# Mutating a minibinder against a gammaproteobacterial arylesterase

Target arylesterase: MSSAFATNVLLLGDSLSAGYGMQASEGWAFKAQKQLQQQFPQFKLLNFSASGETTGGGKARLARLLSKNEVDVLWIELGGNDGLRGYPINTIRNNLSQMITLAKEQGIKVILTEIHIPPSMGKRYTSMFTGLYAKLAEKHQVELMPFFIEEIALDPKLMLPDGIHPNKKAQPIIASQITEYFTEYLQRAGS

Starting binder: MEFTEEEQRNLPFKAYDFIKETKDPDARDEAAEFLLLLNQGGWEGLTPRQKKAIRRFVREHNL

In silico complex, binder last:
């Protein structure tokens, strides 16, 4: 019940969470942590994200990361690179499912971030890809965070020239969205 | 030894690549800690001791 005193969130994500193209202090993850710590002083974001990370790569690292850190919540932001590379949906699903299961077996709560990929990857593949996140969250009874750059990706002025990664101007906007999400999440957990 | 701004920006990529390729679990754990520290506040956010440790790690592994 006193989880408000020690909330360690391990973020296992890709370039979207690693601050691609900028200094870490300019990124949304740094900003969101500072904002959240004002209201929840014991909140800590253990950001182990890496540009280029896949669900397979994340799965391979997870057990060791959980064993070396005190983790209350595992936050998964993976699958974008898998989807852009056209990996089989079943492979992505199995990797994410195994990561969720591993965390839950240790009493660690999970937040799964929904991932959207460009429509150019094909309508059938894109639909199946997006749908797998909601199905996994329901199957494993874990939190589903909406894709936090969905609206950002619609505005070219907020994206890097590659059309995939948010730029520096987008970071405060993303930070506010993440801060709002975790404020509500932590209030529910503490109530 | 001083890292240029470009070298500083590349440190997280070097750490991640090292984590994937190394067969030394202790070195992998050390690189993972560096990745975490760099993600949290960048090179400028590190203490002098942390910077020294990273410089030594980069030199020792020819990164």
């Amino acid at each position: 019940m006193s989880s408000a005193f020690a909330t360690n969130v391990l973020l296992l994500g890709d370039s979207l969470s690693a601050g691609y193209g900028m200094q870490a202090s300019e990124g949304w993850a740094f900003k969101a942590q500072k904002q959240l710590q004002q209201q929840f002083p014991q909140f800590k974001l253990l950001n182990f994200s890496a540009s280029g990370e896949t669900t397979g790569g994340g799965k391979a690292r997870l057990a060791r990361l959980l064993s070396k850190n005190e983790v209350d919540v595992l936050w998964i932001e993976l699958g974008g690179n898998d989807g852009l590379r056209g990996y089989p949906i079943n492979t992505i699903r199995n990797n994410l499912s195994q990561m969720i299961t591993l965390a839950k077996e240790q009493g660690i709560k999970v937040i799964l971030t929904e991932i959207h990929i460009p429509p150019s990857m094909g309508k059938r593949y894109t639909s199946m890809f997006t749908g797998l996140y909601a199905k996994l969250a329901e199957k494993h009874q874990v939190e589903l965070m909406p894709f936090f750059i969905e609206e950002i990706a619609l505005d070219p002025k907020l994206m890097l020239p590659d059309g995939i990664h948010p730029n520096k101007k987008a970071q405060p906007i993303i930070a506010s969205q993440i801060t709002e999400y975790f404020t509500e999440y932590l209030q529910r957990a503490g109530s | 030894m001083e890292f240029t701004e470009e070298e500083q920006r590349n440190l997280p990529f070097k750490a991640y690549d090292f984590i994937k390729e190394t067969k030394d679990p202790d070195a992998r754990d050390e690189a993972a800690e560096f990745l975490l520290l760099l993600n949290q506040g960048g090179w400028e956010g590190l203490t002098p001791r942390q910077k020294k440790a990273i410089r030594r790690f980069v030199r020792e592994h020819n990164l």

All structures and binding outcomes here are computed rather than measured.

## Step 1: L36G and R56K

Q: Would dropping L36G with R56K mean missing a better binder?

A: No, predicted binding falls far below the reference, the best design so far (here, the start). In the reference, the binder's Leu36, on helix 2, rests against target Leu46, Asn47 and Phe48, while Arg56, on helix 3, makes no lasting contact. The variant has no reliable pose. Lost leucine packing may contribute, but neither mutation is isolated.

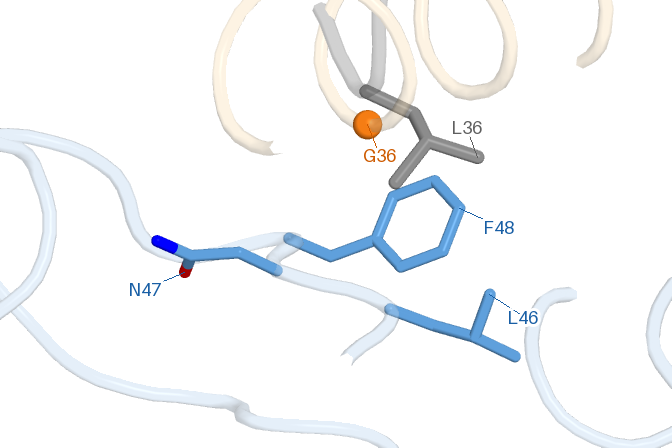
L36G by target Leu46, Asn47 and Phe48, with the old side chain gray, the new orange and target residues blue. These views use one predicted model apiece and draw its polar contacts as dashes; a bond that most other predictions lack is treated as absent in the text.

## Step 2: D29K and A32I

Q: Do D29K and A32I improve binding?

A: No, modelled binding is far worse, and placement is uncertain. On helix 2, the binder's Asp29 forms salt bridges with target Arg64 and Lys68, and Ala32 grazes target Phe48. Lysine would face like charges, though isoleucine could also be responsible.

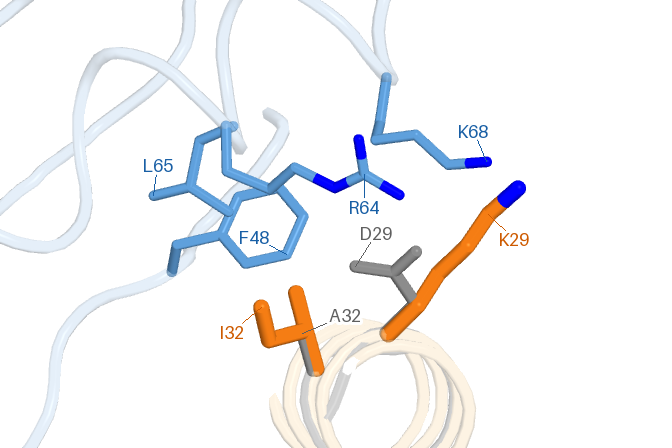
D29K and A32I, overlaid on the earlier pose, near target Phe48, Arg64, Leu65 and Lys68.

## Step 3: Y16R and L35I

Q: Is Y16R with L35I a favourable change?

A: No, it is predicted to be highly unfavourable. The binder's Tyr16, on helix 1, lies against target Ala50 and Glu53 and hydrogen-bonds to the latter. Binder Leu35, on helix 2, skims target residues 47–50 and Arg61. Arginine might pair with Glu53, but no dependable pose emerges, and either mutation could be the cause.

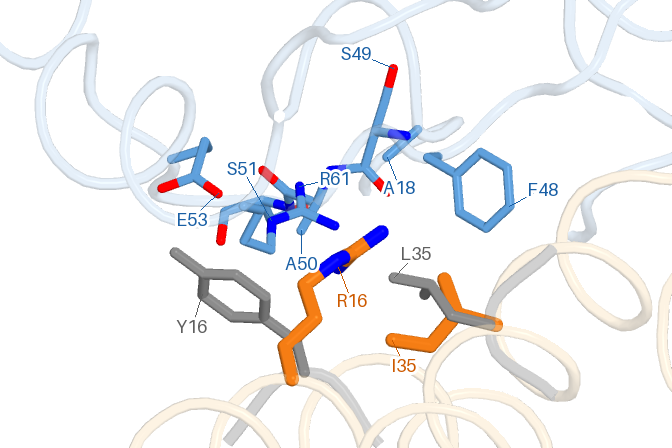
Y16R and L35I, overlaid on the earlier pose, near target Phe48, Ala50, Glu53 and Arg61.

## Step 4: F13Q

Q: Would skipping F13Q mean missing a better binder?

A: Yes, predicted binding is far better, and this becomes the reference. On helix 1, the binder's Phe13 sits against target Tyr20 and Ser51. Gln13 instead hydrogen-bonds to the Ser51 backbone, and binder Tyr16 gains contact with target Arg61. This loop seems to suit a polar partner better than a hydrophobic ring.

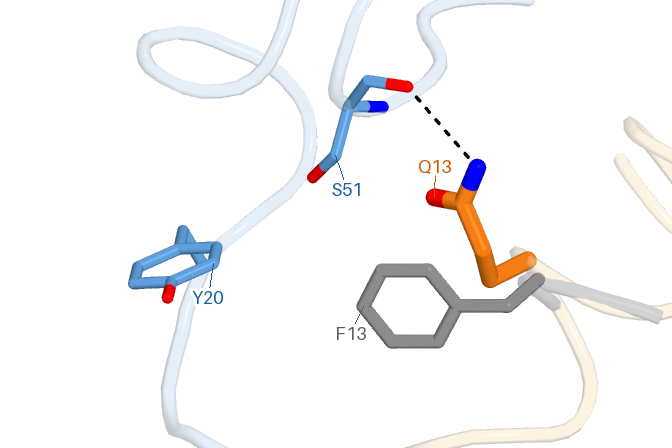
F13Q beside target Tyr20 and Ser51.

## Step 5: A32I

Q: Does A32I strengthen binding?

A: No, computed binding is much weaker. The binder's Ala32 only brushes target Phe48, and with isoleucine the binder cannot be placed reliably. A rigid, β-branched side chain may fit poorly here. This mutation could explain step 2 by itself, leaving the effect of D29K unknown.

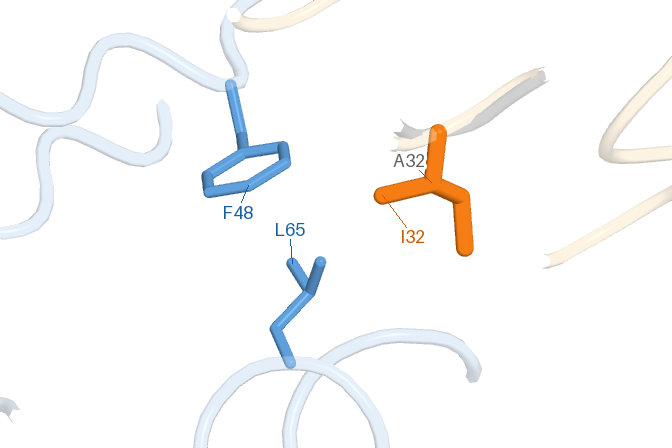
A32I, overlaid on the earlier pose, near target Phe48 and Leu65.

## Step 6: Y16L

Q: Is Y16L favourable for binding?

A: No, the prediction is strongly unfavourable, with no trustworthy pose. The binder's Tyr16 touches target Ala50, Glu53 and Arg61. Leucine lacks both the broad ring and the hydroxyl that can bond to Glu53, which probably explains the loss.

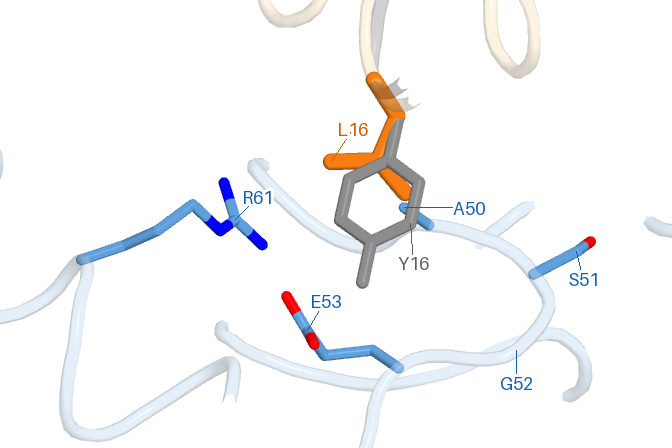
Y16L, overlaid on the earlier pose, near target Ala50, Glu53 and Arg61.

## Step 7: L35H and Q40L

Q: Would leaving out L35H with Q40L forfeit a better binder?

A: No, predicted binding declines sharply, and the pose is unresolved. The binder's Leu35 makes only glancing contacts, while Gln40, also on helix 2, hydrogen-bonds to the backbone of Leu45 in a target strand. Leucine's side chain cannot make that bond, though histidine may also contribute.

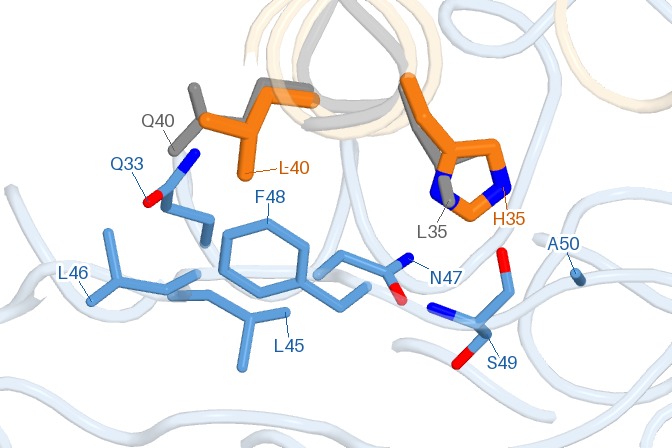
L35H and Q40L, overlaid on the earlier pose, near target Gln33 and Leu45 through Ala50.

## Step 8: A32V and N39H

Q: Do A32V and N39H help binding?

A: No, modelled binding is far poorer, without a credible pose. The binder's Asn39, on helix 2, nestles against target Asn47 and hydrogen-bonds to the backbones of Asn47 and Ser49. Histidine may not match that geometry, but valine puts another β-branched residue at binder position 32, so the cause stays open.

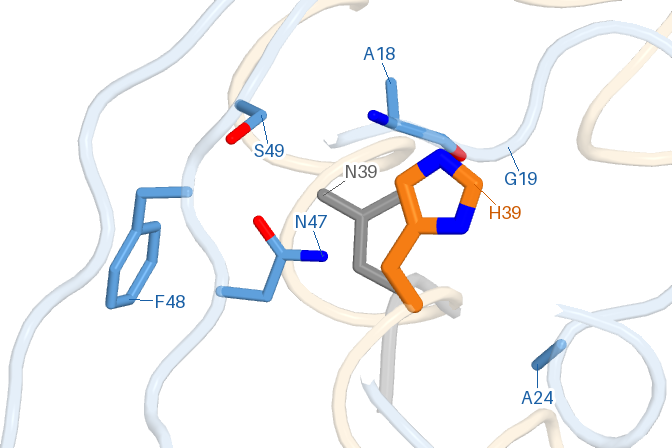
N39H near target Asn47, Phe48 and Ser49.

## Step 9: L36F

Q: Is L36F a favourable mutation?

A: No, it is computed to be very unfavourable. The binder's Phe36 keeps leucine's contacts with target Leu46 and Phe48 but loses Asn47. That alone hardly explains so large a drop; the bulkier ring may keep the helix from settling against the strand.

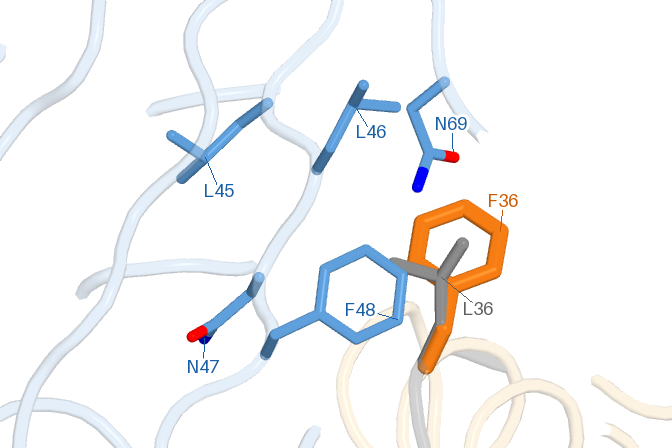
L36F beside target Leu46, Asn47 and Phe48.

## Step 10: Q40L

Q: Would discarding Q40L mean losing a better binder?

A: No, expected binding drops steeply, and the binder finds no convincing position. Leucine removes the amide through which binder Gln40 bonds to the target's Leu45 backbone. That bond therefore looks important, and this mutation could account for step 7 without L35H.

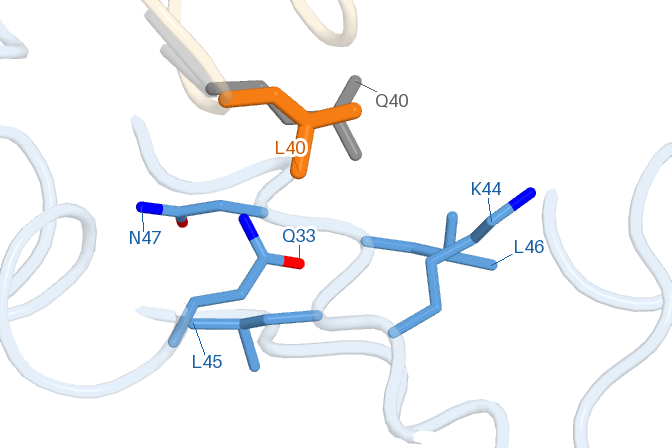
Q40L, overlaid on the earlier pose, near target Gln33, Lys44 and Leu45.

## Step 11: Y16L and L36K

Q: Do Y16L and L36K make binding tighter?

A: No, predicted binding is far weaker, and placement is again doubtful. The binder gives up Tyr16's bond to target Glu53 and puts a charge where Leu36 meets target Leu46 and Phe48. Y16L alone already costs heavily, so lysine's share is unclear.

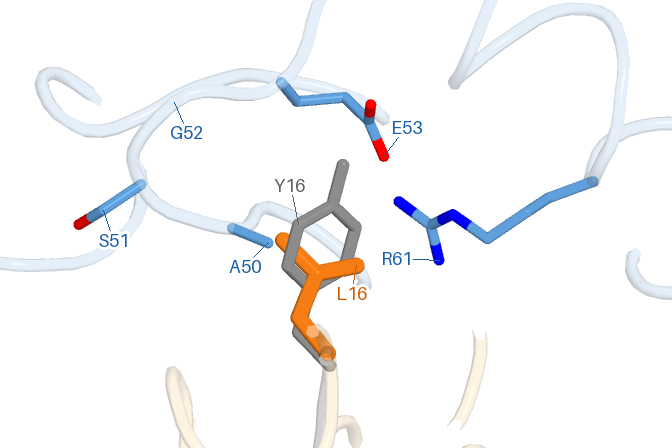
Y16L near target Ala50, Glu53 and Arg61.

## Step 12: L38A

Q: Is L38A favourable?

A: No, it is predicted to be unfavourable. On binder helix 2, leucine and alanine alike just graze target Ala24, and binder Leu35 gains packing against target Phe48. These contacts do not explain the decline.

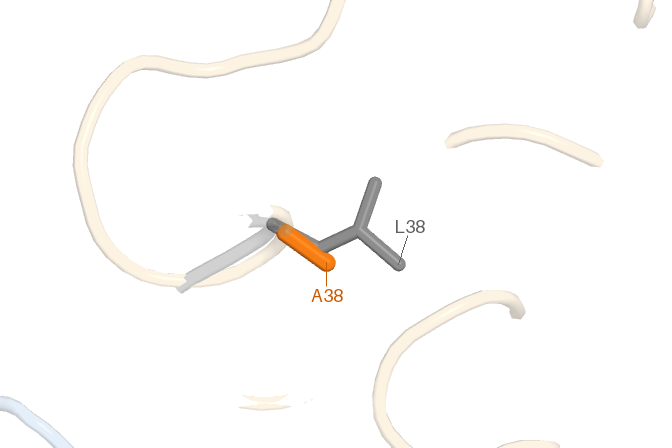
L38A, with no target residue close enough to draw.

## Step 13: A32Q and L36G

Q: Would dropping A32Q with L36G mean missing a better binder?

A: Yes, predicted binding improves, and the pair joins F13Q in the reference. Where the binder's Ala32 brushes target Phe48, Gln32 reaches a target helix, hydrogen-bonding to Arg61 and leaning on Leu65. Binder Gly36 keeps only faint contact with target Asn47 and Phe48. Glutamine's contacts may offset the lost leucine packing, or glycine may make room for them; neither mutation is tested alone.

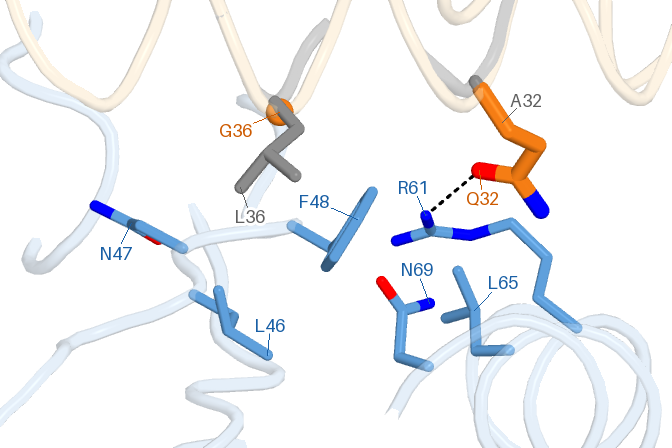
A32Q and L36G near target Leu46, Asn47, Phe48, Arg61 and Leu65.

## Step 14: L35V

Q: Does L35V improve binding?

A: No, modelled binding is worse. The binder's Leu35 lightly touches target Asn47, Phe48, Ser49 and Arg61, whereas Val35 presses on Phe48 alone. Leucine's longer reach, or its greater helix propensity, may matter more than that firmer contact.

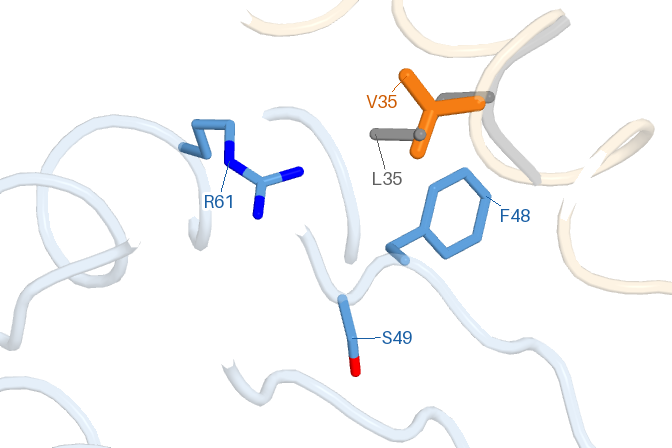
L35V near target Phe48, Ser49 and Arg61.

## Step 15: Y16L

Q: Is Y16L favourable alongside A32Q and L36G?

A: No, the prediction is strongly unfavourable. The binder's Leu16 still meets target Ala50 and Arg61 but loses Glu53, which now forms a salt bridge with binder Lys20. Binder Gln13 also loses its bond to the target's Ser51 backbone. Tyrosine thus appears to support a neighbouring contact as well as its own.

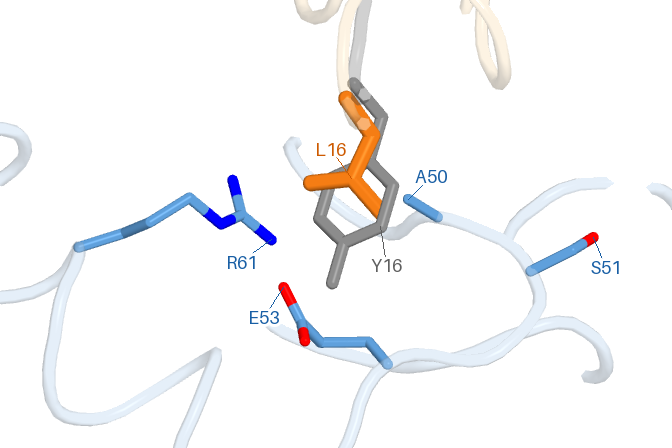
Y16L near target Ala50, Ser51, Glu53 and Arg61.

## The resulting design

The best design comes from step 13 and carries F13Q, A32Q and L36G. It is predicted to bind far better than the start, with a confidently modelled interface.

Final binder: MEFTEEEQRNLPQKAYDFIKETKDPDARDEAQEFLGLLNQGGWEGLTPRQKKAIRRFVREHNL

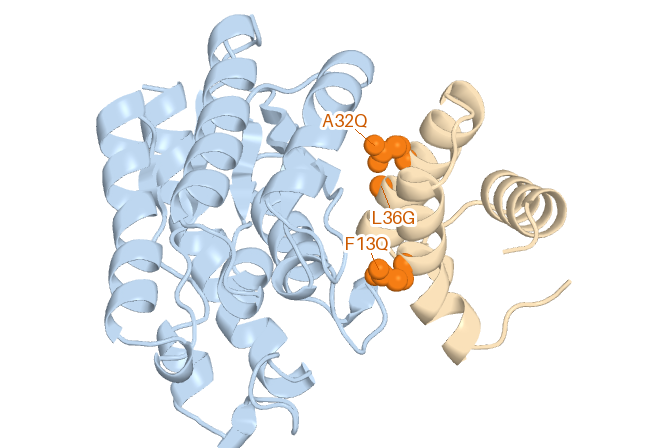
The whole final complex, target pale blue and binder pale orange, with side chains that differ from the start as orange spheres.

## What this target wants from a binder

The predictions favour polar side chains that reach the target's exposed backbone: Gln13 for Ser51, Asn39 for Asn47 and Ser49, and Gln40 for Leu45, with a further bond to target Gln33. They also favour binder Tyr16, which spans target Ala50, Glu53 and Arg61.

Along the target helix, binder Gln32, paired with Gly36, engages Arg61 and Leu65, while acidic Asp29 meets Arg64. Binder Arg9 rests on target Met22 and Gln23. Support for Arg9, Asp29 and Asn39 comes from modelled contacts, since none is mutated alone.

In the binder, the predictions favour keeping Leu35 and Leu38 despite their light contacts, and avoiding leucine at 16 or 40, isoleucine at 32, and phenylalanine at 13 or 36.